# Designing a minibinder for a Streptomyces toxin domain protein

The target is a polymorphic toxin type 24 domain-containing protein from Streptomyces.

Target sequence: MPWCGIDLSSATPHSGRFPNSAKPNEVLVRGKHDGSVTAYAVYDDQGLPIKRVDVDPDSKPHGGVPAPHVLETTRNVNPKTGQTFLTWKKMPRPARPDELPQ

Starting binder: MKKKYAFFGLVAAIGLGAGGFADLTPFDPTDYSMLIDSYKSALEMEDFTLEEAFKVNLIISYLKLMSNPKTSEKDKKIYNNRIRRLYKKLA

Predicted starting complex, target first:
Amino acid sequence: MPWCGIDLSSATPHSGRFPNSAKPNEVLVRGKHDGSVTAYAVYDDQGLPIKRVDVDPDSKPHGGVPAPHVLETTRNVNPKTGQTFLTWKKMPRPARPDELPQ
Amino acid sequence: MKKKYAFFGLVAAIGLGAGGFADLTPFDPTDYSMLIDSYKSALEMEDFTLEEAFKVNLIISYLKLMSNPKTSEKDKKIYNNRIRRLYKKLA
């Protein structure tokens, strides 16, 4: 690729904390008045969160990892009941260049 | 369909979906512990206000009480209703 970064031009604007569910395969984006992106959230084909990317370097650190960072979910299944539960991974990771806005 | 409640239970497992846990699945201690773990992970990773974090900690406390096999069915119903009210204020 001649350039890196995610294309967020078709992402849906959102204000405030990202919801626990969204439309299937939705990407929600939060930004400032100047059009800069501060964070975005990616949802799976069931409308459940896959990850949140905190783009703004001024975002709160999590687990001692400064922004830009990625908070990811894992799926955990109770084999007795078949119920699936999501948890946020305990350690965020630094965002990759291809996860930052163009 | 009953299998669709596994999806709704998943939404409730991150603590911000519809309804209380007791309405969606039979009592099972592992479901409660996994749901508690989901809310705890949200406390660490979500950017909750202090007021929101307090409500999530209350939800966790009520889930622990509901998971206790000595807790009466009457008390479980009360705790479930309290969780629903707290959750509604978070959404």

All structures and binding outcomes here are computed predictions, not experimental measurements.

## Aspartate 31 to histidine, methionine 34 to tyrosine, phenylalanine 48 to tyrosine

On the binder's first helix, Asp31 hydrogen-bonds to target Asn78 and Thr81, and Met34 lies against target Asn76, Val77, Asn78 and Phe85. Binder loop residue Phe48 rests on target Arg17.

With these substitutions in place, predicted binding falls sharply. Tyr48 keeps its contact, but His31 trades target Thr81 for Gln83, and Tyr34 loses target Asn76 and Val77. Rigid rings may fit this strand poorly.

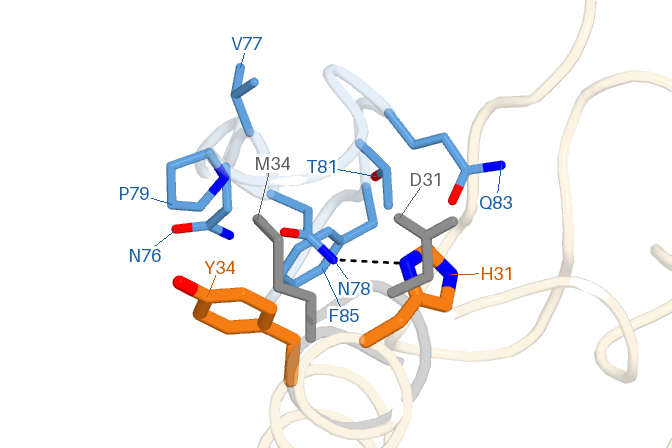
Aspartate 31 to histidine and methionine 34 to tyrosine near target Asn78 and Phe85, with old side chains gray, new ones orange and target residues blue. The close-ups each come from a single predicted structure, whose polar contacts are dashed; the text goes by what most predictions agree on, which may be fewer bonds.

## Leucine 10 to alanine, alanine 13 to lysine, serine 38 to isoleucine

Binder strand residue Leu10 contacts target Leu86, whose backbone hydrogen-bonds to binder Ser38. Binder Ala13 has no steady partner.

Under these substitutions, predicted binding is far worse, and the binder cannot be placed reliably. Losing both a nonpolar contact and the serine hydroxyl could be responsible.

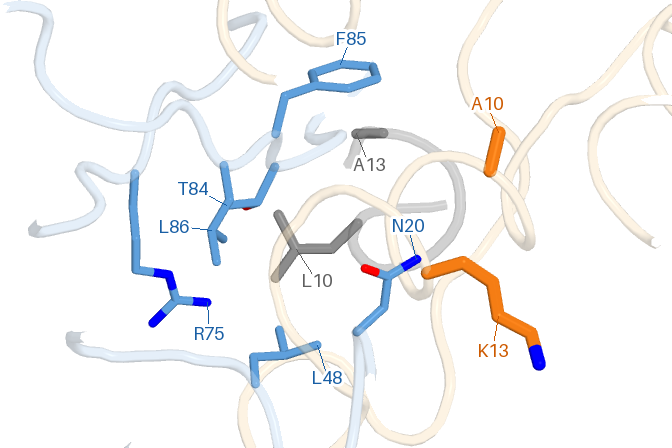
Leucine 10 to alanine and alanine 13 to lysine, overlaid on the earlier pose near target Leu48 and Leu86.

## Aspartate 28 to glutamine, serine 41 to histidine, glutamate 44 to leucine

Binder Asp28 hydrogen-bonds to target Asn78, binder Ser41 to the target Trp88 backbone, and the binder Glu44 backbone to target His62.

With these changes, modelled binding weakens greatly, leaving no dependable pose. Histidine may be too large for the serine's place.

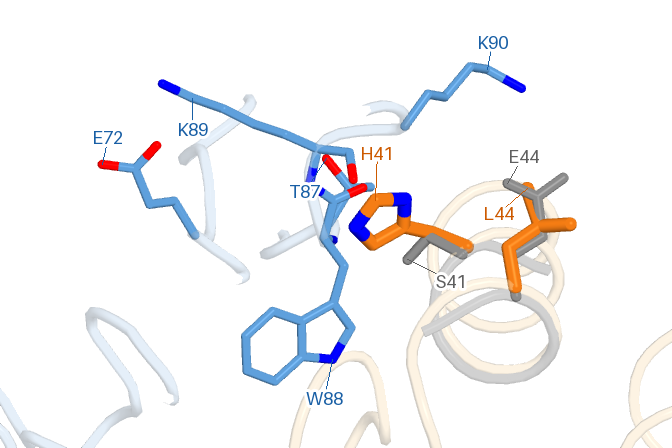
Serine 41 to histidine and glutamate 44 to leucine, overlaid on the earlier pose near target Trp88 and Lys90.

## Alanine 6 to valine, leucine 16 to glycine, phenylalanine 27 to leucine

Ala6, in the binder's first strand, grazes target Gln83 and Thr84. Binder loop residues Leu16 and Phe27 make no steady contact.

With these in place, predicted binding rises, and this mutant becomes the running best. The pose shifts: Val6 meets target Leu48 and Thr84, and binder Tyr5 pairs backbones with that threonine. Gly16 brushes the target, Leu27 stays free, and binder Glu46 loses its salt bridge to target Arg52. Valine favors strands and may support the pairing, though its effect is not isolated.

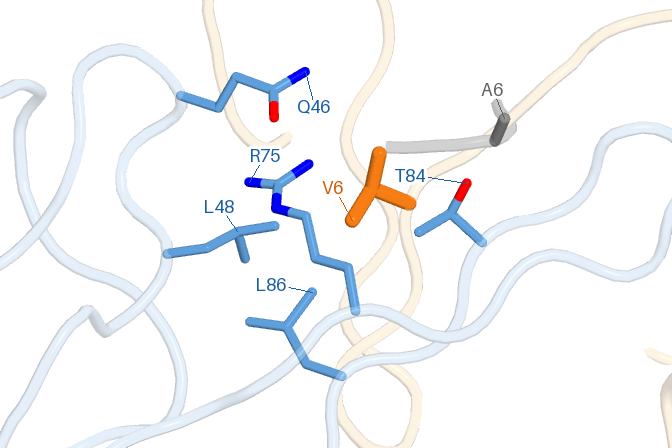
Alanine 6 to valine near target Leu48 and Thr84, with the old binder overlaid on the new pose.

## Phenylalanine 8 to glutamine, leucine 35 to valine, glutamate 46 to tyrosine

Binder Phe8 covers target Asn20, Pro49, Leu86 and Trp88, and binder Leu35 touches target Phe85. Binder Glu46 now salt-bridges target Arg17 and hydrogen-bonds to target Trp88.

Under this set, predicted binding is much worse and the placement uncertain. Reduced nonpolar coverage and the lost charge are both plausible causes.

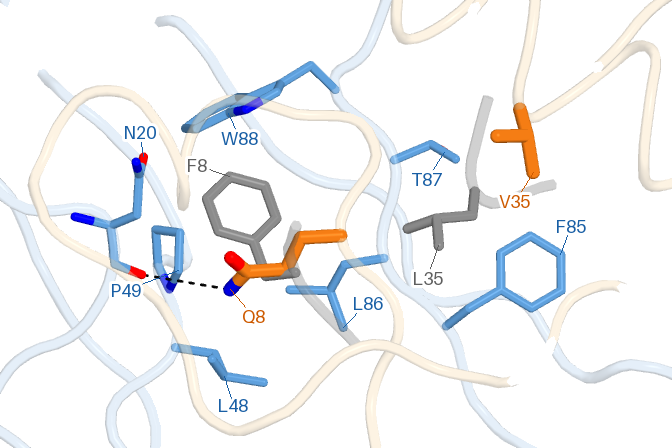
Phenylalanine 8 to glutamine and leucine 35 to valine near target Phe85, Leu86 and Trp88.

## Phenylalanine 8 to proline, aspartate 31 to glutamine, methionine 34 to alanine

Binder Phe8 occupies the patch around target Leu86, while binder Asp31 and Met34 hold target Asn78 and Phe85.

With these changes, computed binding weakens severely. In a different pose, Pro8 and Ala34 hardly reach the target, and Gln31 bonds to the target Val77 backbone. Two anchoring points seem to be lost together.

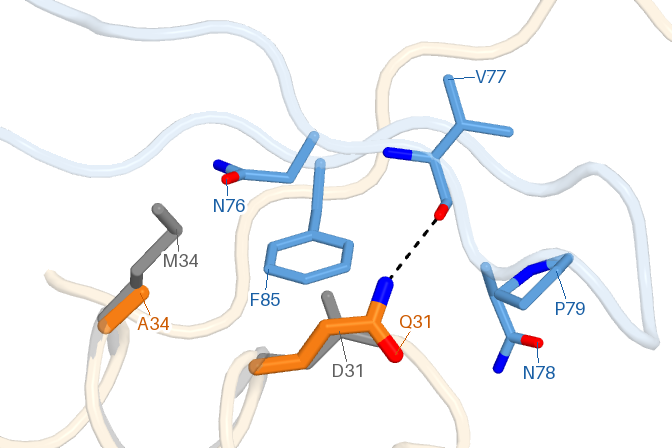
Aspartate 31 to glutamine and methionine 34 to alanine near target Val77 and Phe85, with the old binder overlaid on the new pose.

## Phenylalanine 8 to methionine, alanine 18 to isoleucine, glutamate 52 to aspartate

Binder Phe8 contacts target Leu86 and Trp88, binder Ala18 pairs backbones with target Gln46, and binder Glu52 salt-bridges target Arg17.

With these in place, predicted binding falls steeply, and no trustworthy pose emerges. Branched isoleucine might disturb the loop pairing, and aspartate has less reach.

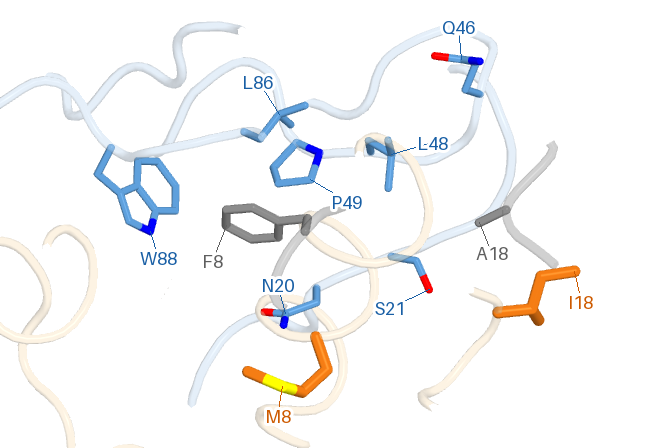
Phenylalanine 8 to methionine and alanine 18 to isoleucine, overlaid on the earlier pose near target Gln46 and Trp88.

## Glycine 17 to glutamate, leucine 90 to glutamate, alanine 91 to glutamate

Binder Gly17 skims target Gln46. At the binder's C-terminus, the Leu90 backbone hydrogen-bonds to target Arg17, which Ala91 just touches.

Under these substitutions, predicted binding is essentially unaffected, so the running best stays. Glu17 gains target Pro24, but neither terminal glutamate forms a salt bridge and the backbone bond disappears. Gains and losses may cancel.

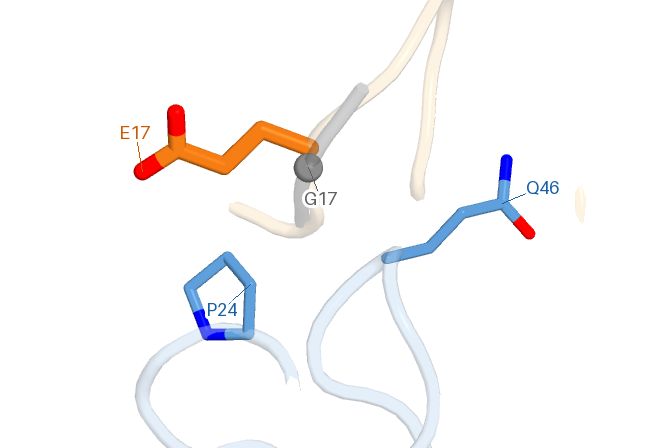
Glycine 17 to glutamate near target Pro24 and Gln46.

## Phenylalanine 8 to leucine, glycine 15 to alanine, glutamate 46 to proline

Binder Phe8 and Glu46 both touch target Trp88, and Glu46 also pairs with target Arg17. The binder Gly15 backbone bonds to target Gln46.

With this set, modelled binding weakens drastically and the pose is unresolved. Proline removes a charge, and both it and alanine could restrict their loops.

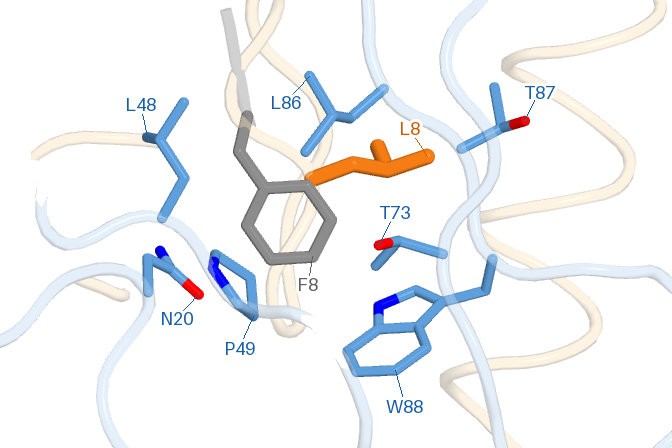
Phenylalanine 8 to leucine near target Pro49, Leu86 and Trp88.

## Alanine 13 to tryptophan, leucine 35 to methionine, methionine 45 to histidine

Binder Ala13 sits against target Gln46 and Leu48, and binder Leu35 against target Phe85. Binder Met45 nestles among target His62, Leu71, Trp88, Lys90 and Pro92.

With these in place, predicted binding falls. Trp13 finds no steady partner, while Met35 retains its contact. His45 adds hydrogen bonds but loses packing against target Lys90 and Pro92, suggesting that polar contacts may not replace a nonpolar fit here.

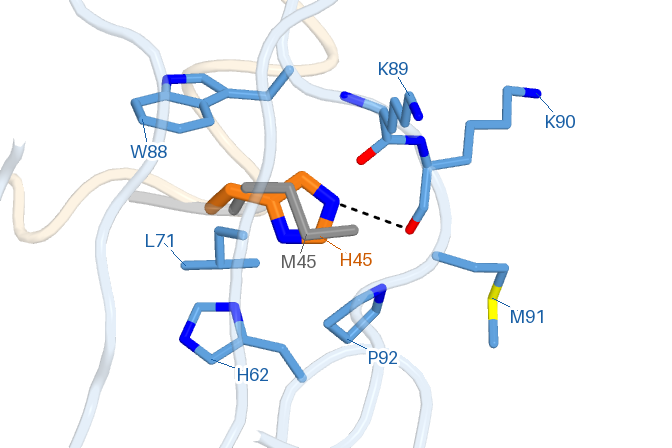
Methionine 45 to histidine among target His62, Leu71, Trp88 and Lys90.

## Valine 6 to alanine, glutamate 44 to arginine, leucine 90 to valine

Binder Val6 contacts target Leu48 and Thr84. The backbones of binder Glu44 and Leu90 bond to target His62 and Arg17, respectively.

Under these changes, predicted binding is far worse. Val90 keeps its bond, but Ala6 loses target Leu48. Arg44 only grazes target His62 and Lys90, where like charges may repel.

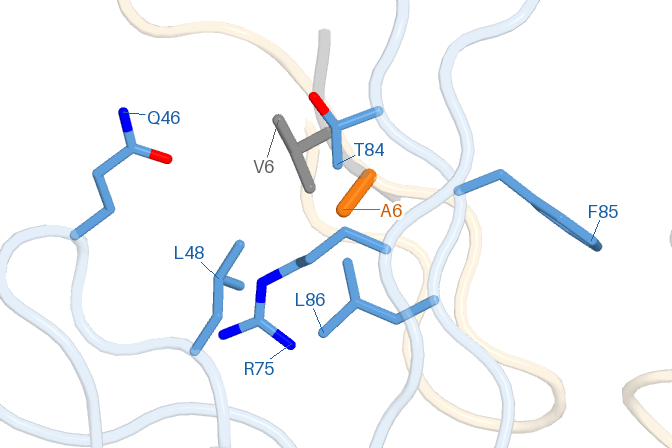
Valine 6 to alanine near target Leu48 and Thr84.

## Phenylalanine 8 to leucine, leucine 27 to phenylalanine, lysine 55 to arginine

Binder Phe8 fills the patch formed by target Asn20, Pro49, Leu86 and Trp88. Binder Leu27 and Lys55 lack steady contacts.

With these substitutions, predicted binding improves, making this the running best. Leu8 only brushes target Asn20, and binder Phe7 takes over the patch. Binder Lys4 now pairs with target Thr84, suggesting the strand has slid along by a residue. Phe27 reaches target Phe85, while Arg55 stays free. Leu8 also appeared in a mutant that lost ground, so its effect probably depends on the accompanying substitutions.

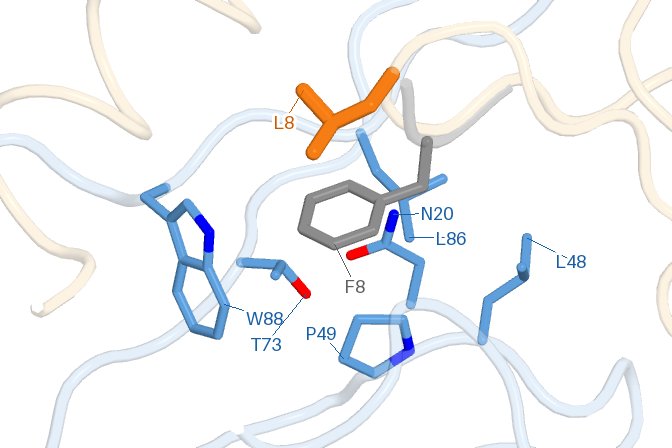
Phenylalanine 8 to leucine near target Asn20, Leu86 and Trp88.

## Phenylalanine 27 to leucine, serine 41 to aspartate, methionine 45 to threonine

Binder Phe27 touches target Phe85, binder Ser41 bonds to the target Trp88 backbone, and binder Met45 fills the neighboring pocket.

With these in place, predicted binding falls sharply, without a reliable pose. Threonine probably underfills the pocket, and aspartate cannot donate a hydrogen bond as serine can.

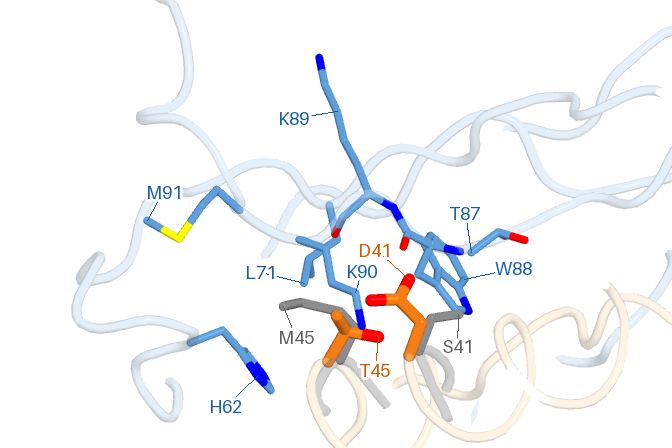
Methionine 45 to threonine and serine 41 to aspartate, overlaid on the earlier pose near target Leu71 and Trp88.

## Serine 41 to alanine, phenylalanine 48 to isoleucine, glutamate 52 to glutamine

Binder Ser41 bonds to target Trp88. Binder Phe48 lies against target Arg17, which binder Glu52 now only skims.

Under this set, modelled binding is much worse and the placement doubtful. The missing hydroxyl may matter, as may the loss of a ring beside arginine.

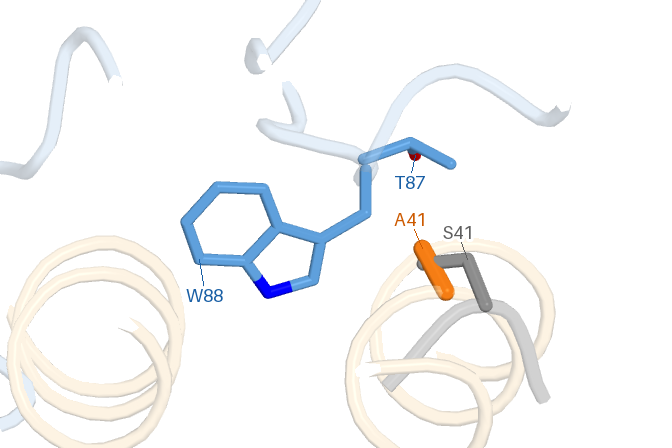
Serine 41 to alanine, overlaid on the earlier pose near target Thr87 and Trp88.

## Methionine 34 to glutamine, serine 41 to phenylalanine, methionine 45 to threonine

Along the binder's first helix, Met34 contacts target Phe85, while Ser41 and Met45 meet target Trp88.

With these changes, predicted binding weakens greatly, and no convincing complex forms. Both methionine sites turn polar, and phenylalanine may crowd the target backbone.

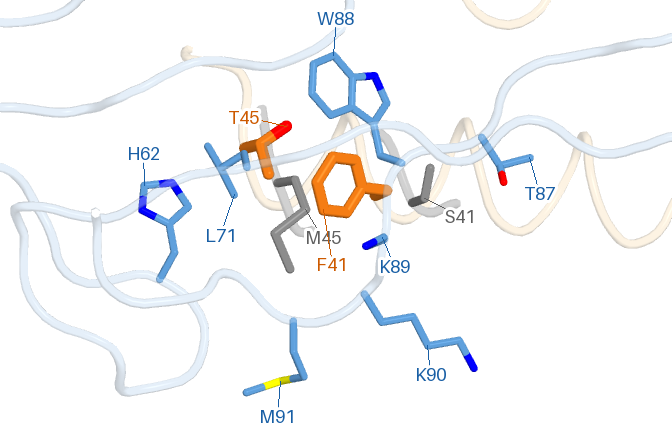
Methionine 45 to threonine and serine 41 to phenylalanine near target Leu71 and Trp88.

## Glutamate 44 to tryptophan, glutamate 52 to aspartate, leucine 90 to tryptophan

The binder Glu44 backbone bonds to target His62. Target Arg17 bonds to the binder Leu90 backbone and lightly touches binder Glu52.

With these in place, computed binding falls steeply. Trp44 trades its bond for packing on target Lys90, Trp90 leans on target Arg17, and Asp52 loses contact. The distant pairing of binder Lys4 with target Thr84 also disappears, which the local contacts do not explain.

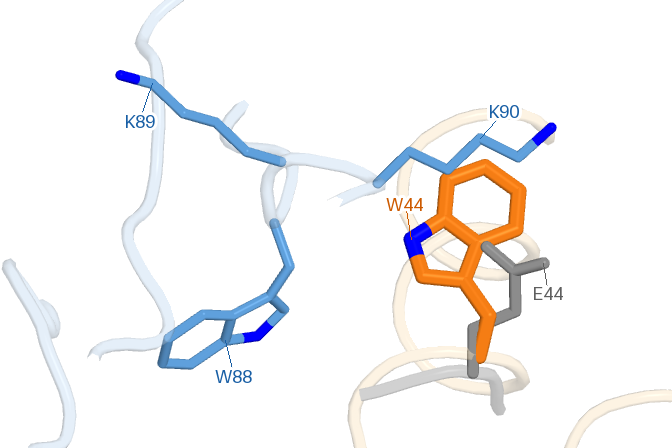
Glutamate 44 to tryptophan near target Trp88 and Lys90.

## Lysine 4 to glutamine, alanine 18 to phenylalanine, serine 41 to valine

Binder Lys4, Ala18 and Ser41 hydrogen-bond to the backbones of target Thr84, Gln46 and Trp88, respectively.

Under these substitutions, predicted binding is far worse. The pose shifts and these bonds vanish, although Val41 contacts target Trp88 and Lys90. New salt bridges elsewhere apparently fail to compensate.

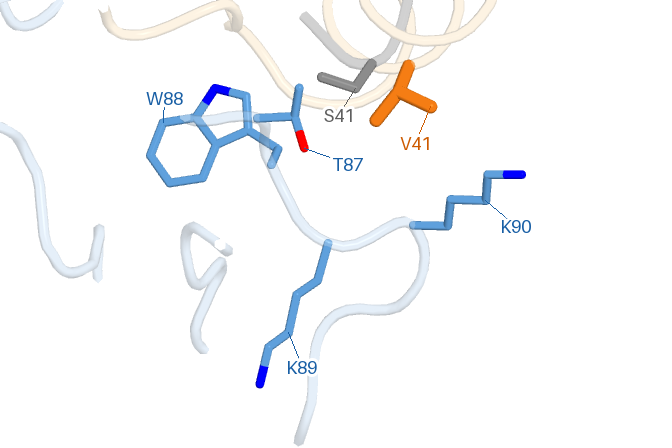
Serine 41 to valine near target Trp88 and Lys90.

## Glycine 17 to methionine, methionine 34 to glutamine, serine 41 to alanine

Binder Gly17 grazes target Gln46, binder Met34 lies across target Val77 and Phe85, and binder Ser41 bonds to target Trp88.

With these changes, predicted binding weakens severely, and the pose is uncertain. Lost nonpolar packing and the absent hydroxyl are again plausible causes.

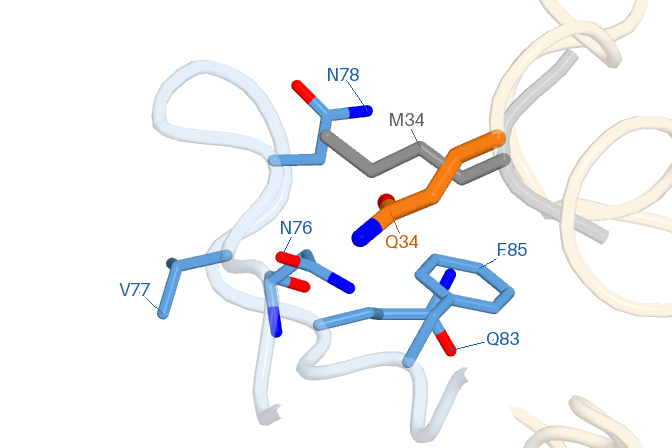
Methionine 34 to glutamine, overlaid on the earlier pose near target Val77, Asn78 and Phe85.

## What the predictions favor

The best design carries Val6, Leu8, Gly16 and Arg55, with Phe27 restored. Its modelled interface is confident, and its predicted binding is far better than the starting binder's.

Final binder: MKKKYVFLGLVAAIGGGAGGFADLTPFDPTDYSMLIDSYKSALEMEDFTLEEAFRVNLIISYLKLMSNPKTSEKDKKIYNNRIRRLYKKLA

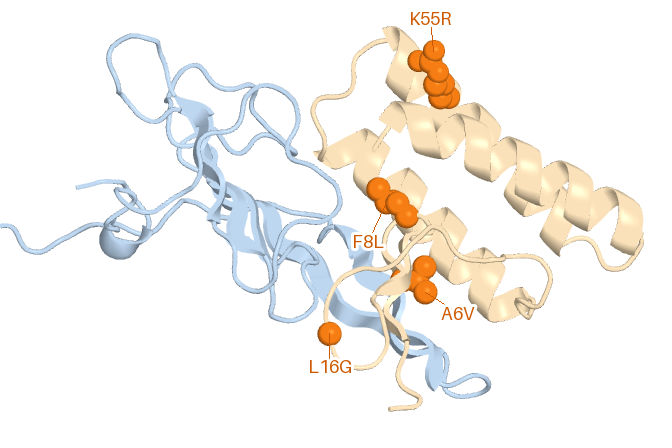
The final complex, with the target pale blue, the binder pale orange and side chains that differ from the start as orange spheres.

Because substitutions came in groups, individual preferences remain inferences. The predictions favor a binder strand that pairs with target Thr84 and Leu86 through Lys4 and Val6. They also favor an aromatic ring, here binder Phe7, on the patch around target Pro49 and Trp88.

Target Phe85 suits nonpolar partners such as binder Phe27, Met34 and Leu35, with binder Asp28 and Asp31 bonding to target Asn78 nearby. Small hydroxyl side chains at binder positions 38 and 41 reach the target backbone, and flexible, nonpolar Met45 fills the pocket by target Leu71. Binder Glu46 and Asp47 complement target Arg17 and Arg52.

The predictions argue against replacing binder Ser41, making binder Met34 or Met45 shorter or polar, and adding bulk at binder Ala18. Extra tryptophans or salt bridges do not appear to make up for lost backbone hydrogen bonds.